User: The target is a secondary thiamine-phosphate synthase enzyme, and the site spans a helix and a neighbouring strand. The binder is a nanobody.

Target sequence: MFTDITDDIQAIVPNKFQGLVNIYSPHSTCSVFQTENELLHLVDVRFFLDNLVPYAKEPEGKQRNVKYLHDLISLRADVPADERINGHSHIRSLFFNSSENVPIKDSKLLLGKWKRIFFVELDPMRKRELIVTFINGHN

Starting nanobody: EVQLVESGGGLVQPGGSLTLSCAASGFTFSPTGMAWYRQAPGKKRELVAFINVGDLEIYMDSVKGRFTISRDNAKNSVYLQMNSLRAEDTAVYYCAAIESRTLGISWGQGTLVTVSS

Structure prediction before any mutation:
Amino acid sequence: MFTDITDDIQAIVPNKFQGLVNIYSPHSTCSVFQTENELLHLVDVRFFLDNLVPYAKEPEGKQRNVKYLHDLISLRADVPADERINGHSHIRSLFFNSSENVPIKDSKLLLGKWKRIFFVELDPMRKRELIVTFINGHN
Amino acid sequence: EVQLVESGGGLVQPGGSLTLSCAASGFTFSPTGMAWYRQAPGKKRELVAFINVGDLEIYMDSVKGRFTISRDNAKNSVYLQMNSLRAEDTAVYYCAAIESRTLGISWGQGTLVTVSS
């Protein structure tokens, strides 16, 4: 669910750069987020999501129990028959950002001591990709 | 020591496609990711795409939707699929291995891509 990408982003910052990096997650069930990389905290986040936007709780024999109307998308004529049941993932993504902006000074990400950049995967079958833009700042 | 050998450059028409390959070898570094950079005449070398050891793909906004980075772990090879090529994509393309702990970069020799009508 959570992948710390801070070192990957730091590695691609241009030399002698000052400004901003925009990190954009283009897929609807993927996000970017800044938080502490601490195991108990990340477990708390997972429990929060499970309680607020649970996955469909009736696993076998009751696949027709619909908690999220988006789970009926396969009934639409314009959708592939193999579309995943992921209505919870789409709603969960509303609590995360599609992009993060991080200031850069002397080619270093200006993160607080405990803050890390995460790639968030709410539906694990999605392609893992991000788009970055480096925006030059004034001296 | 890491050695990087690019191939697949050439002349292509606008709107065309080209696949670049990079074969990596060596055991001196443990790179966290692989990248493609490019340098047009009279311009600075710029990042095009990066792929980490976990197959997370990171693209510059200028190439998103047209270029795709991939890797073949069995062959220690990295690829750049370039579609919908434009004249402004004309550049020497460099494969790079980026070591995350030191930020050290190992470069290939480059392969020329020319997009001309």
């Amino acid at each position: 669910m959570f992948t710390d990408i801070t070192d990957d982003i730091q590695a691609i910052v241009p030399n002698k750069f000052q400004g901003l990096v925009n990190i954009y997650s283009p897929h609807s069930t993927c996000s970017v987020f800044q938080t502490e990389n601490e195991l108990l905290h990340l477990v708390d986040v997972r429990f929060f999501l499970d309680n607020l936007v649970p996955y469909a709780k009736e696993p076998e024999g009751k696949q027709r129990n619909v908690k999220y109307l988006h789970d009926l998308i396969s009934l639409r004529a314009d959708v592939p028959a193999d579309e995943r049941i992921n209505g919870h993932s789409h709603i969960r993504s509303l609590f995360f950002n599609s992009s993060e902006n991080v200031p850069i000074k002397d080619s270093k990400l200006l993160l607080g001591k405990w803050k890390r950049i995460f790639f968030v995967e709410l539906d694990p079958m999605r392609k893992r990709e991000l788009i970055v833009t480096f925006i030059n700042g004034h001296n | 020591e890491v050695q990087l050998v690019e191939s697949g450059g050439g002349l292509v028409q606008p709107g065309g496609s080209l696949t670049l390959s990079c074969a990596a070898s060596g055991f001196t570094f443990s790179p966290t990711g692989m990248a493609w950079y490019r340098q047009a005449p009279g311009k600075k070398r710029e990042l095009v795409a990066f792929i980490n050891v976990g197959d997370l793909e990171i693209y510059m906004d200028s190439v998103k939707g047209r270029f795709t980075i991939s890797r073949d772990n069995a062959k220690n090879s990295v690829y750049l699929q370039m579609n919908s090529l434009r004249a402004e994509d004309t550049a020497v393309y460099y494969c790079a291995a980026i070591e995350s702990r030191t930020l050290g970069i190992s470069w290939g020799q480059g392969t020329l891509v020319t997009v001309s009508s």

How do they meet?

Reply: With residues numbered sequentially along each chain, not by an antibody scheme, binder Glu57, Tyr59 and Asp61 form backbone hydrogen bonds with the target strand from Arg128 to Val132. Binder Leu47, Phe50, Asn52 and Leu103 meet the target helix around Asp8, Ala11 and Ile12. All structures and binding changes here are computed, not measured. Each nanobody variant is compared with the incumbent, the best design so far.

User: In CDR2, Leu56 nestles against target Ile5, Phe119, Arg128, Glu129 and Leu130, and Ile58 against target Val132. Does the binder attach better after Leu56Met/Ile58Arg?

Reply: No, it is predicted to attach far less well. No reliable binding pose emerges. Putting a charge beside a valine may be costly, but this pair cannot separate the two mutations.

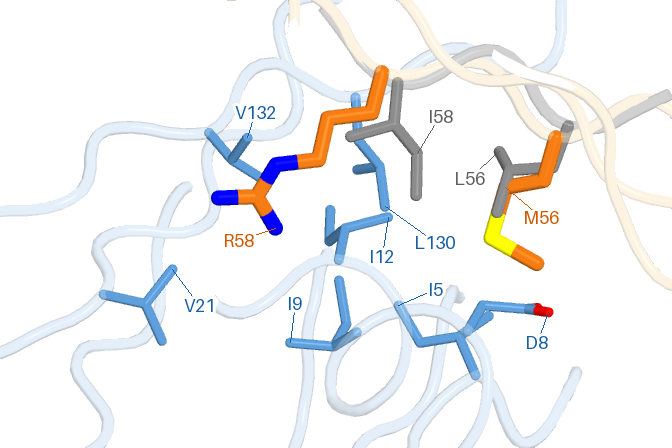
Leu56Met/Ile58Arg overlaid on the incumbent's pose, with old side chains gray, new ones orange and target residues, including Ile5, Leu130 and Val132, blue. In every panel, a dashed line is a polar contact in that particular model; the text goes by what most predictions agree on, which may be fewer bonds.

User: Asp55 in CDR2 only grazes target Arg128. Assess whether Asp55Asn damages binding.

Reply: It doesn't; predicted binding improves, and this variant becomes the incumbent. Asn55 drops the negative charge but grazes the same arginine, so the contacts don't explain the gain.

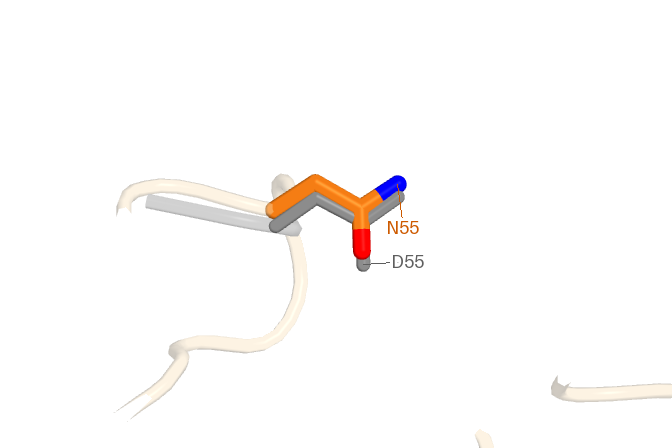
Asp55Asn, with no target residue near enough to draw.

User: Next to Leu56 and its largely hydrophobic patch, binder Glu57 forms a salt bridge with target Lys127. Is Leu56Asp/Glu57Arg likely to strengthen binding?

Reply: No, it is predicted to weaken it greatly, leaving no dependable pose. Aspartate among nonpolar groups and arginine beside a lysine are both plausible causes.

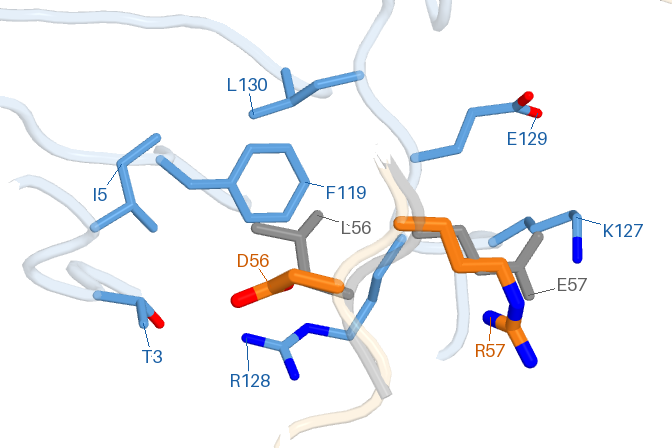
Leu56Asp/Glu57Arg overlaid on the incumbent's pose, near target Ile5, Phe119, Lys127 and Leu130.

User: Leu56Ile reshapes the side chain lying against target Ile5, Phe119 and Leu130. Relative to the incumbent, is this variant tighter or looser?

Reply: Neither; modelled affinity is about the same, and Leu56 stays. Ile56 keeps target Phe119 and Arg128 and gains Thr3, but loses Ile5, Glu129 and Leu130. The patch apparently accepts another hydrophobic residue of the same size.

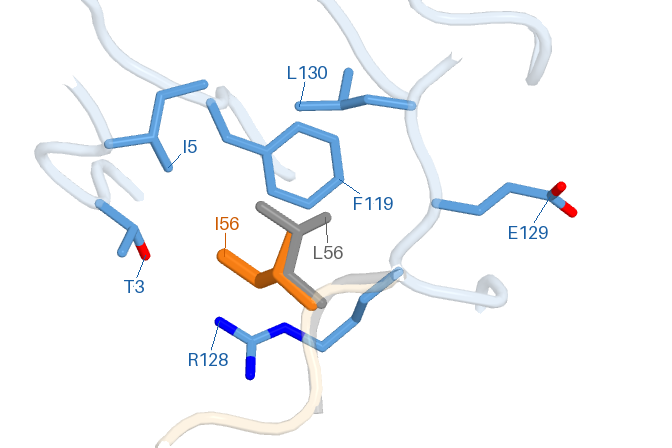
Leu56Ile among target Thr3, Ile5, Phe119 and Arg128.

User: Glu57Ala removes the side chain that pairs with target Lys127 and leans on target Glu129. Might this variant bind more poorly?

Reply: No; binding is expected to be similar, and the incumbent stands. The salt bridge goes, as does binder Leu56's contact with target Ile5, but Ala57 retains the backbone hydrogen bonds to target Arg128 and Leu130. Those probably matter more here.

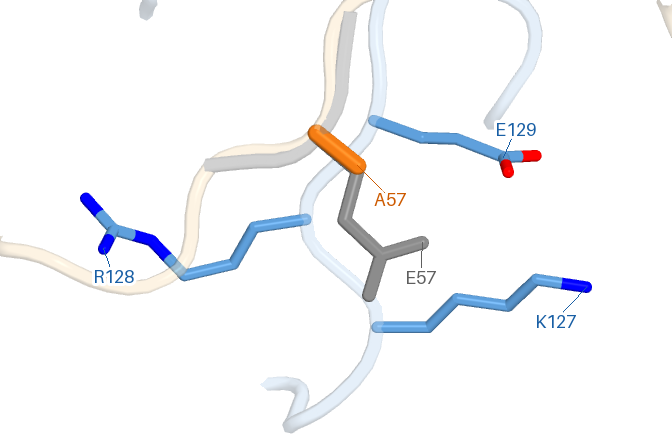
Glu57Ala beside target Lys127, Arg128 and Glu129.

User: Does the binder attach better with Ile58Arg alone, replacing the side chain that rests on target Val132?

Reply: No, predicted attachment is far poorer, and the binder cannot be placed reliably. This mutation is harmful without any change at position 56, probably because a long, charged side chain suits that nonpolar surface badly.

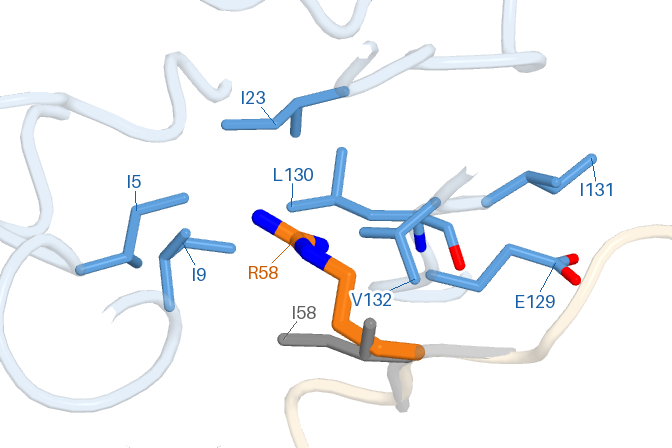
Ile58Arg overlaid on the incumbent's pose, near target Ile9, Leu130 and Val132.

User: Assess whether Leu56Lys, at the position touching target Ile5, Phe119 and Leu130, damages binding.

Reply: It does; computed binding suffers severely, with no trustworthy pose. Since isoleucine is tolerated, the likely problem is burying a charge in a hydrophobic patch, close to the target's positive Arg128.

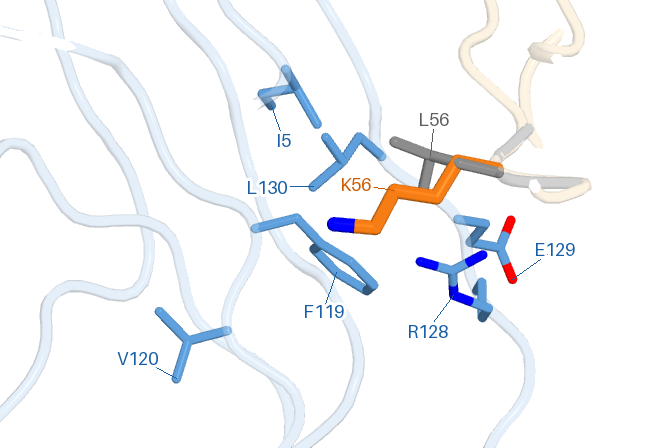
Leu56Lys overlaid on the incumbent's pose, near target Ile5, Phe119, Arg128 and Leu130.

User: Pro31 in CDR1 has no lasting target contact, and Ser100 in CDR3 just brushes target Asp7. Is Pro31Glu/Ser100Arg likely to strengthen binding?

Reply: Yes, the predicted gain is large, and both mutations join the incumbent. Neither new residue holds a steady contact, so the cause is unclear. Arginine might be drawn toward the acidic area around target Asp7, or losing proline might relax CDR1.

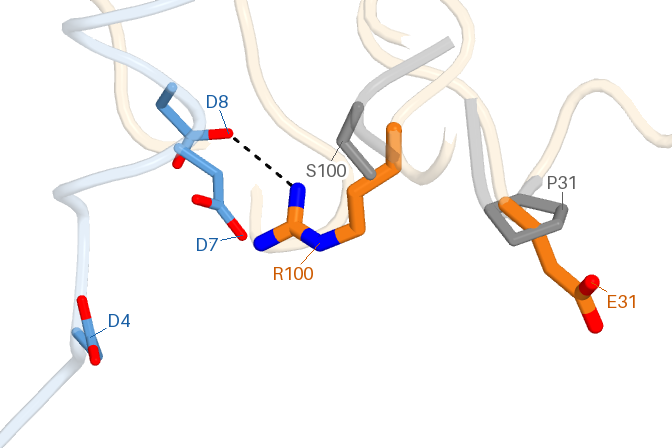
Pro31Glu/Ser100Arg with target Asp4, Asp7 and Asp8.

User: Binder Glu57 still pairs with target Lys127, and Ile58 rests on target Val132. Is the Glu57Asp/Ile58Leu variant tighter or looser than the incumbent?

Reply: Much looser in the prediction, with no convincing pose, although both changes are conservative. Aspartate and leucine favor strands less than the residues they replace, so either could unsettle the backbone pairing.

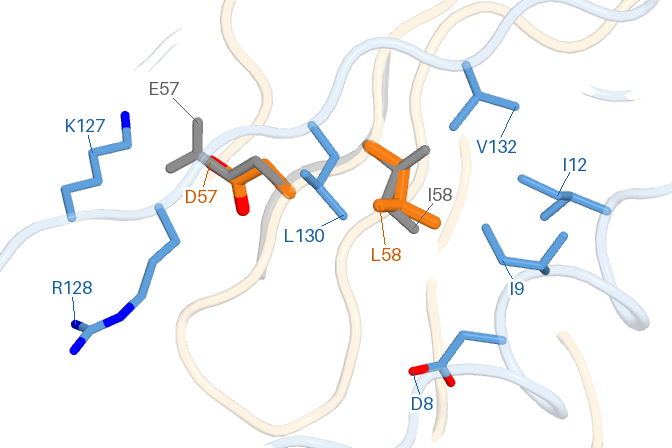
Glu57Asp/Ile58Leu with target Lys127, Arg128, Leu130 and Val132.

User: Neither Gly33 in CDR1 nor Ile105 in CDR3 touches the target consistently. Might Gly33Asn/Ile105Thr bind more poorly?

Reply: No; it is expected to bind better and becomes the incumbent. Asn33 adds a hydrogen bond to target Asp8, Thr105 makes no steady contact, and binder Ile98 eases away from target Ala11. The new bond is a plausible reason, though neither mutation is tested alone.

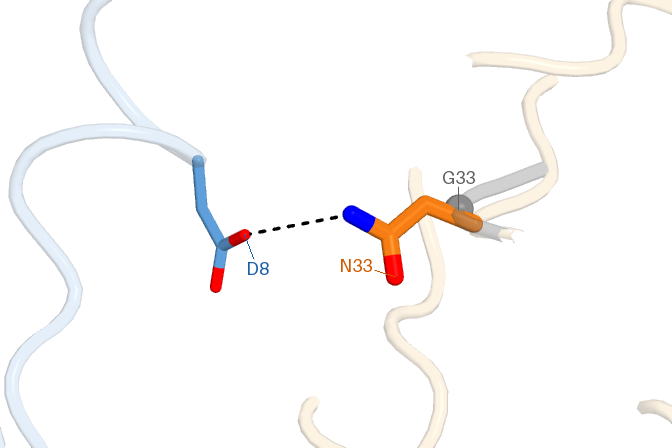
Gly33Asn beside target Asp8.

User: Leu56 still occupies its hydrophobic patch, while Ile98 in CDR3 now only skims target Ala11. Does the binder attach better after Leu56Asn/Ile98Val?

Reply: No, modelled attachment is far weaker, and no pose is reliable. A polar amide in place of leucine is the likelier cause, but Val98 may contribute.

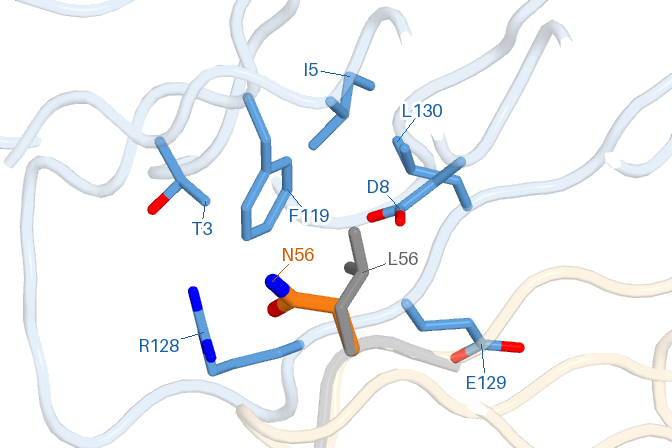
Leu56Asn overlaid on the incumbent's pose, near target Ile5, Phe119 and Leu130.

User: Gly54 in CDR2 hydrogen-bonds through its backbone to target Arg128, and Leu103 in CDR3 lies against target Gln10 and Ala11. Assess whether Gly54Arg/Leu103Lys damages binding.

Reply: It doesn't; predicted binding is stable, and the incumbent stays. Arg54 keeps the backbone bond, while Lys103 shifts to a salt bridge with target Asp7. That pairing may offset the lost leucine packing.

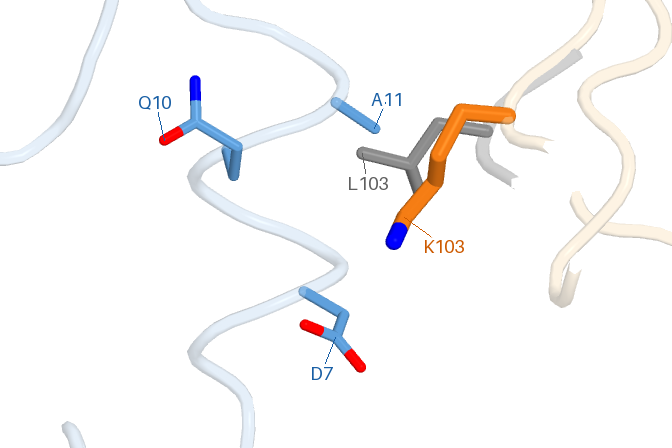
Leu103Lys with target Asp7, Gln10 and Ala11.

User: Leu56Met/Ile58Val keeps hydrophobic residues at the positions facing target Phe119 and Val132. Is it likely to strengthen binding?

Reply: No, it is predicted to weaken it. Met56 trades target Glu129 for Asp8, and Val58 touches target Leu130 as well as Val132. The contacts show no obvious defect; methionine's flexibility or valine's smaller volume might loosen the fit.

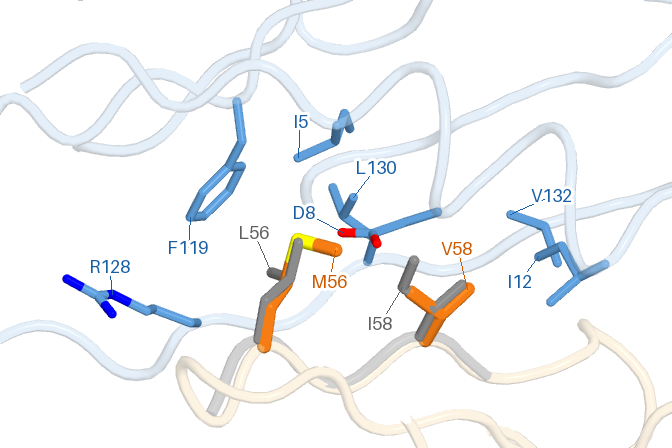
Leu56Met/Ile58Val among target Asp8, Phe119, Leu130 and Val132.

User: Phe50 in CDR2 covers target Asp8 and Ile12, and Leu56 sits between target Ile5 and the strand. Is Phe50Met/Leu56Phe tighter or looser than the incumbent?

Reply: Far looser, as computed. Met50 keeps the same partners, while Phe56 gains target Thr3 and loses Glu129. The helix may prefer a flat ring at binder position 50, or a ring may be too bulky at 56.

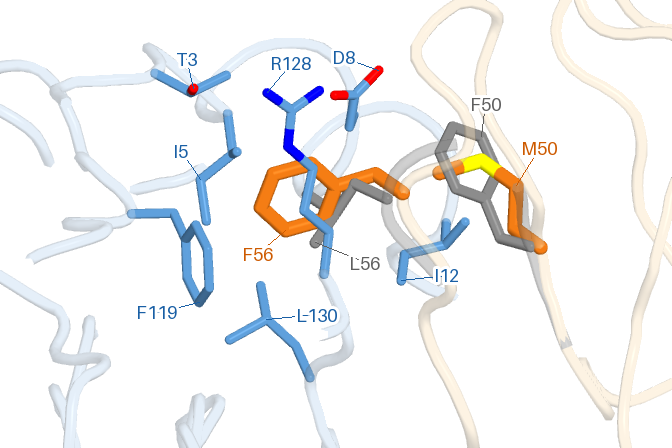
Phe50Met/Leu56Phe among target Thr3, Ile5, Asp8, Ile12 and Phe119.

User: Tyr59 in CDR2 leans on target Glu129 and pairs its backbone with target Leu130 and Val132. Might Tyr59Glu bind more poorly?

Reply: Yes, poorer binding is expected. Glu59 keeps the backbone bonds and touches target Ile131, but its negative charge lies near target Glu129. Repulsion is the likely cost.

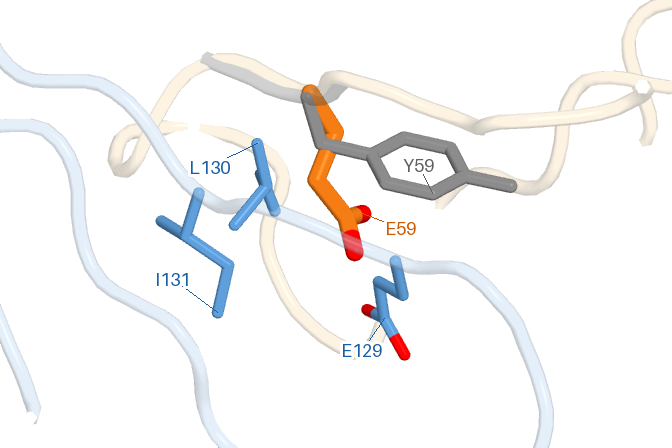
Tyr59Glu beside target Glu129, Leu130 and Ile131.

User: In the present incumbent, Glu57 retains its salt bridge to target Lys127. Does this binder attach better after Glu57Ala?

Reply: No, it is predicted to attach about as before, so Glu57 stays. The bridge disappears, binder Leu56 loses target Ile5, and binder Tyr59 loses target Glu129. The backbone bonds persist, again suggesting that this side chain is dispensable.

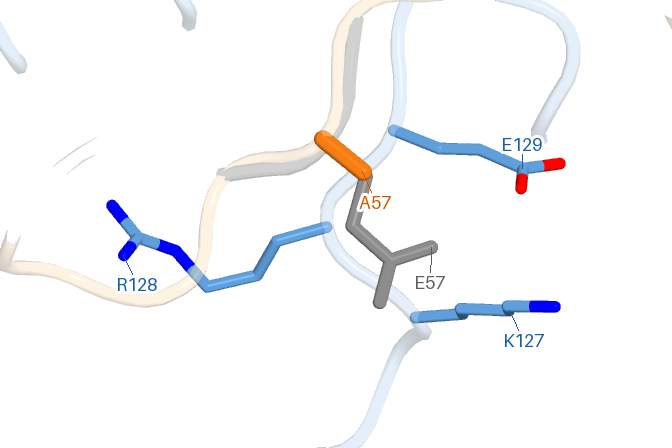
Glu57Ala with target Lys127, Arg128 and Glu129.

User: Which design is best overall?

Reply: The one carrying Pro31Glu/Gly33Asn/Asp55Asn/Ser100Arg/Ile105Thr. Its interface is confidently modelled, and it is predicted to bind far better than the start.

Its sequence: EVQLVESGGGLVQPGGSLTLSCAASGFTFSETNMAWYRQAPGKKRELVAFINVGNLEIYMDSVKGRFTISRDNAKNSVYLQMNSLRAEDTAVYYCAAIERRTLGTSWGQGTLVTVSS

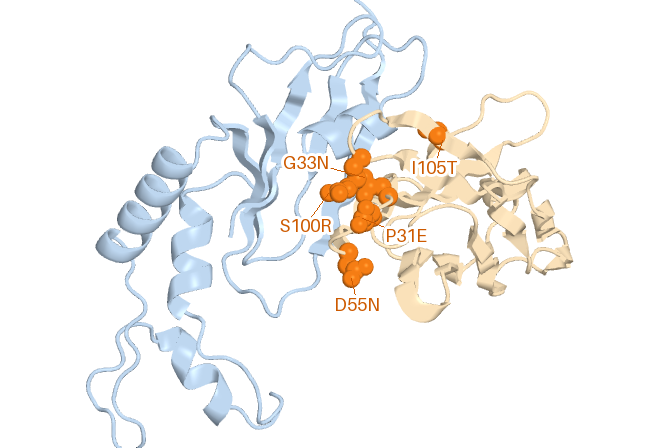
The whole final complex, with the target pale blue, the binder pale orange and side chains that differ from the start as orange spheres.

User: What does this target want from a binder?

Reply: The predictions favor backbone pairing from binder positions 57, 59 and 61 to the target strand, supported by well-fitting hydrophobic side chains: leucine or isoleucine at 56 and isoleucine at 58. Position 57 accepts glutamate or alanine, and 59 prefers tyrosine to glutamate.

Against the target helix, the favored design places Leu47 and Phe50 on target Ile12 and offers hydrogen bonds from Asn33 and Asn52 to target Asp8. Asn33 is supported only together with Thr105. Binder Asn55 and the Glu31/Arg100 pair are favored too, for reasons the contacts leave open.

The predictions argue most directly against lysine at 56, arginine at 58 and a negative charge at 59. Acidic, polar or bulkier residues at 56, and even conservative swaps at 58, also look risky, though that evidence comes only from paired mutations.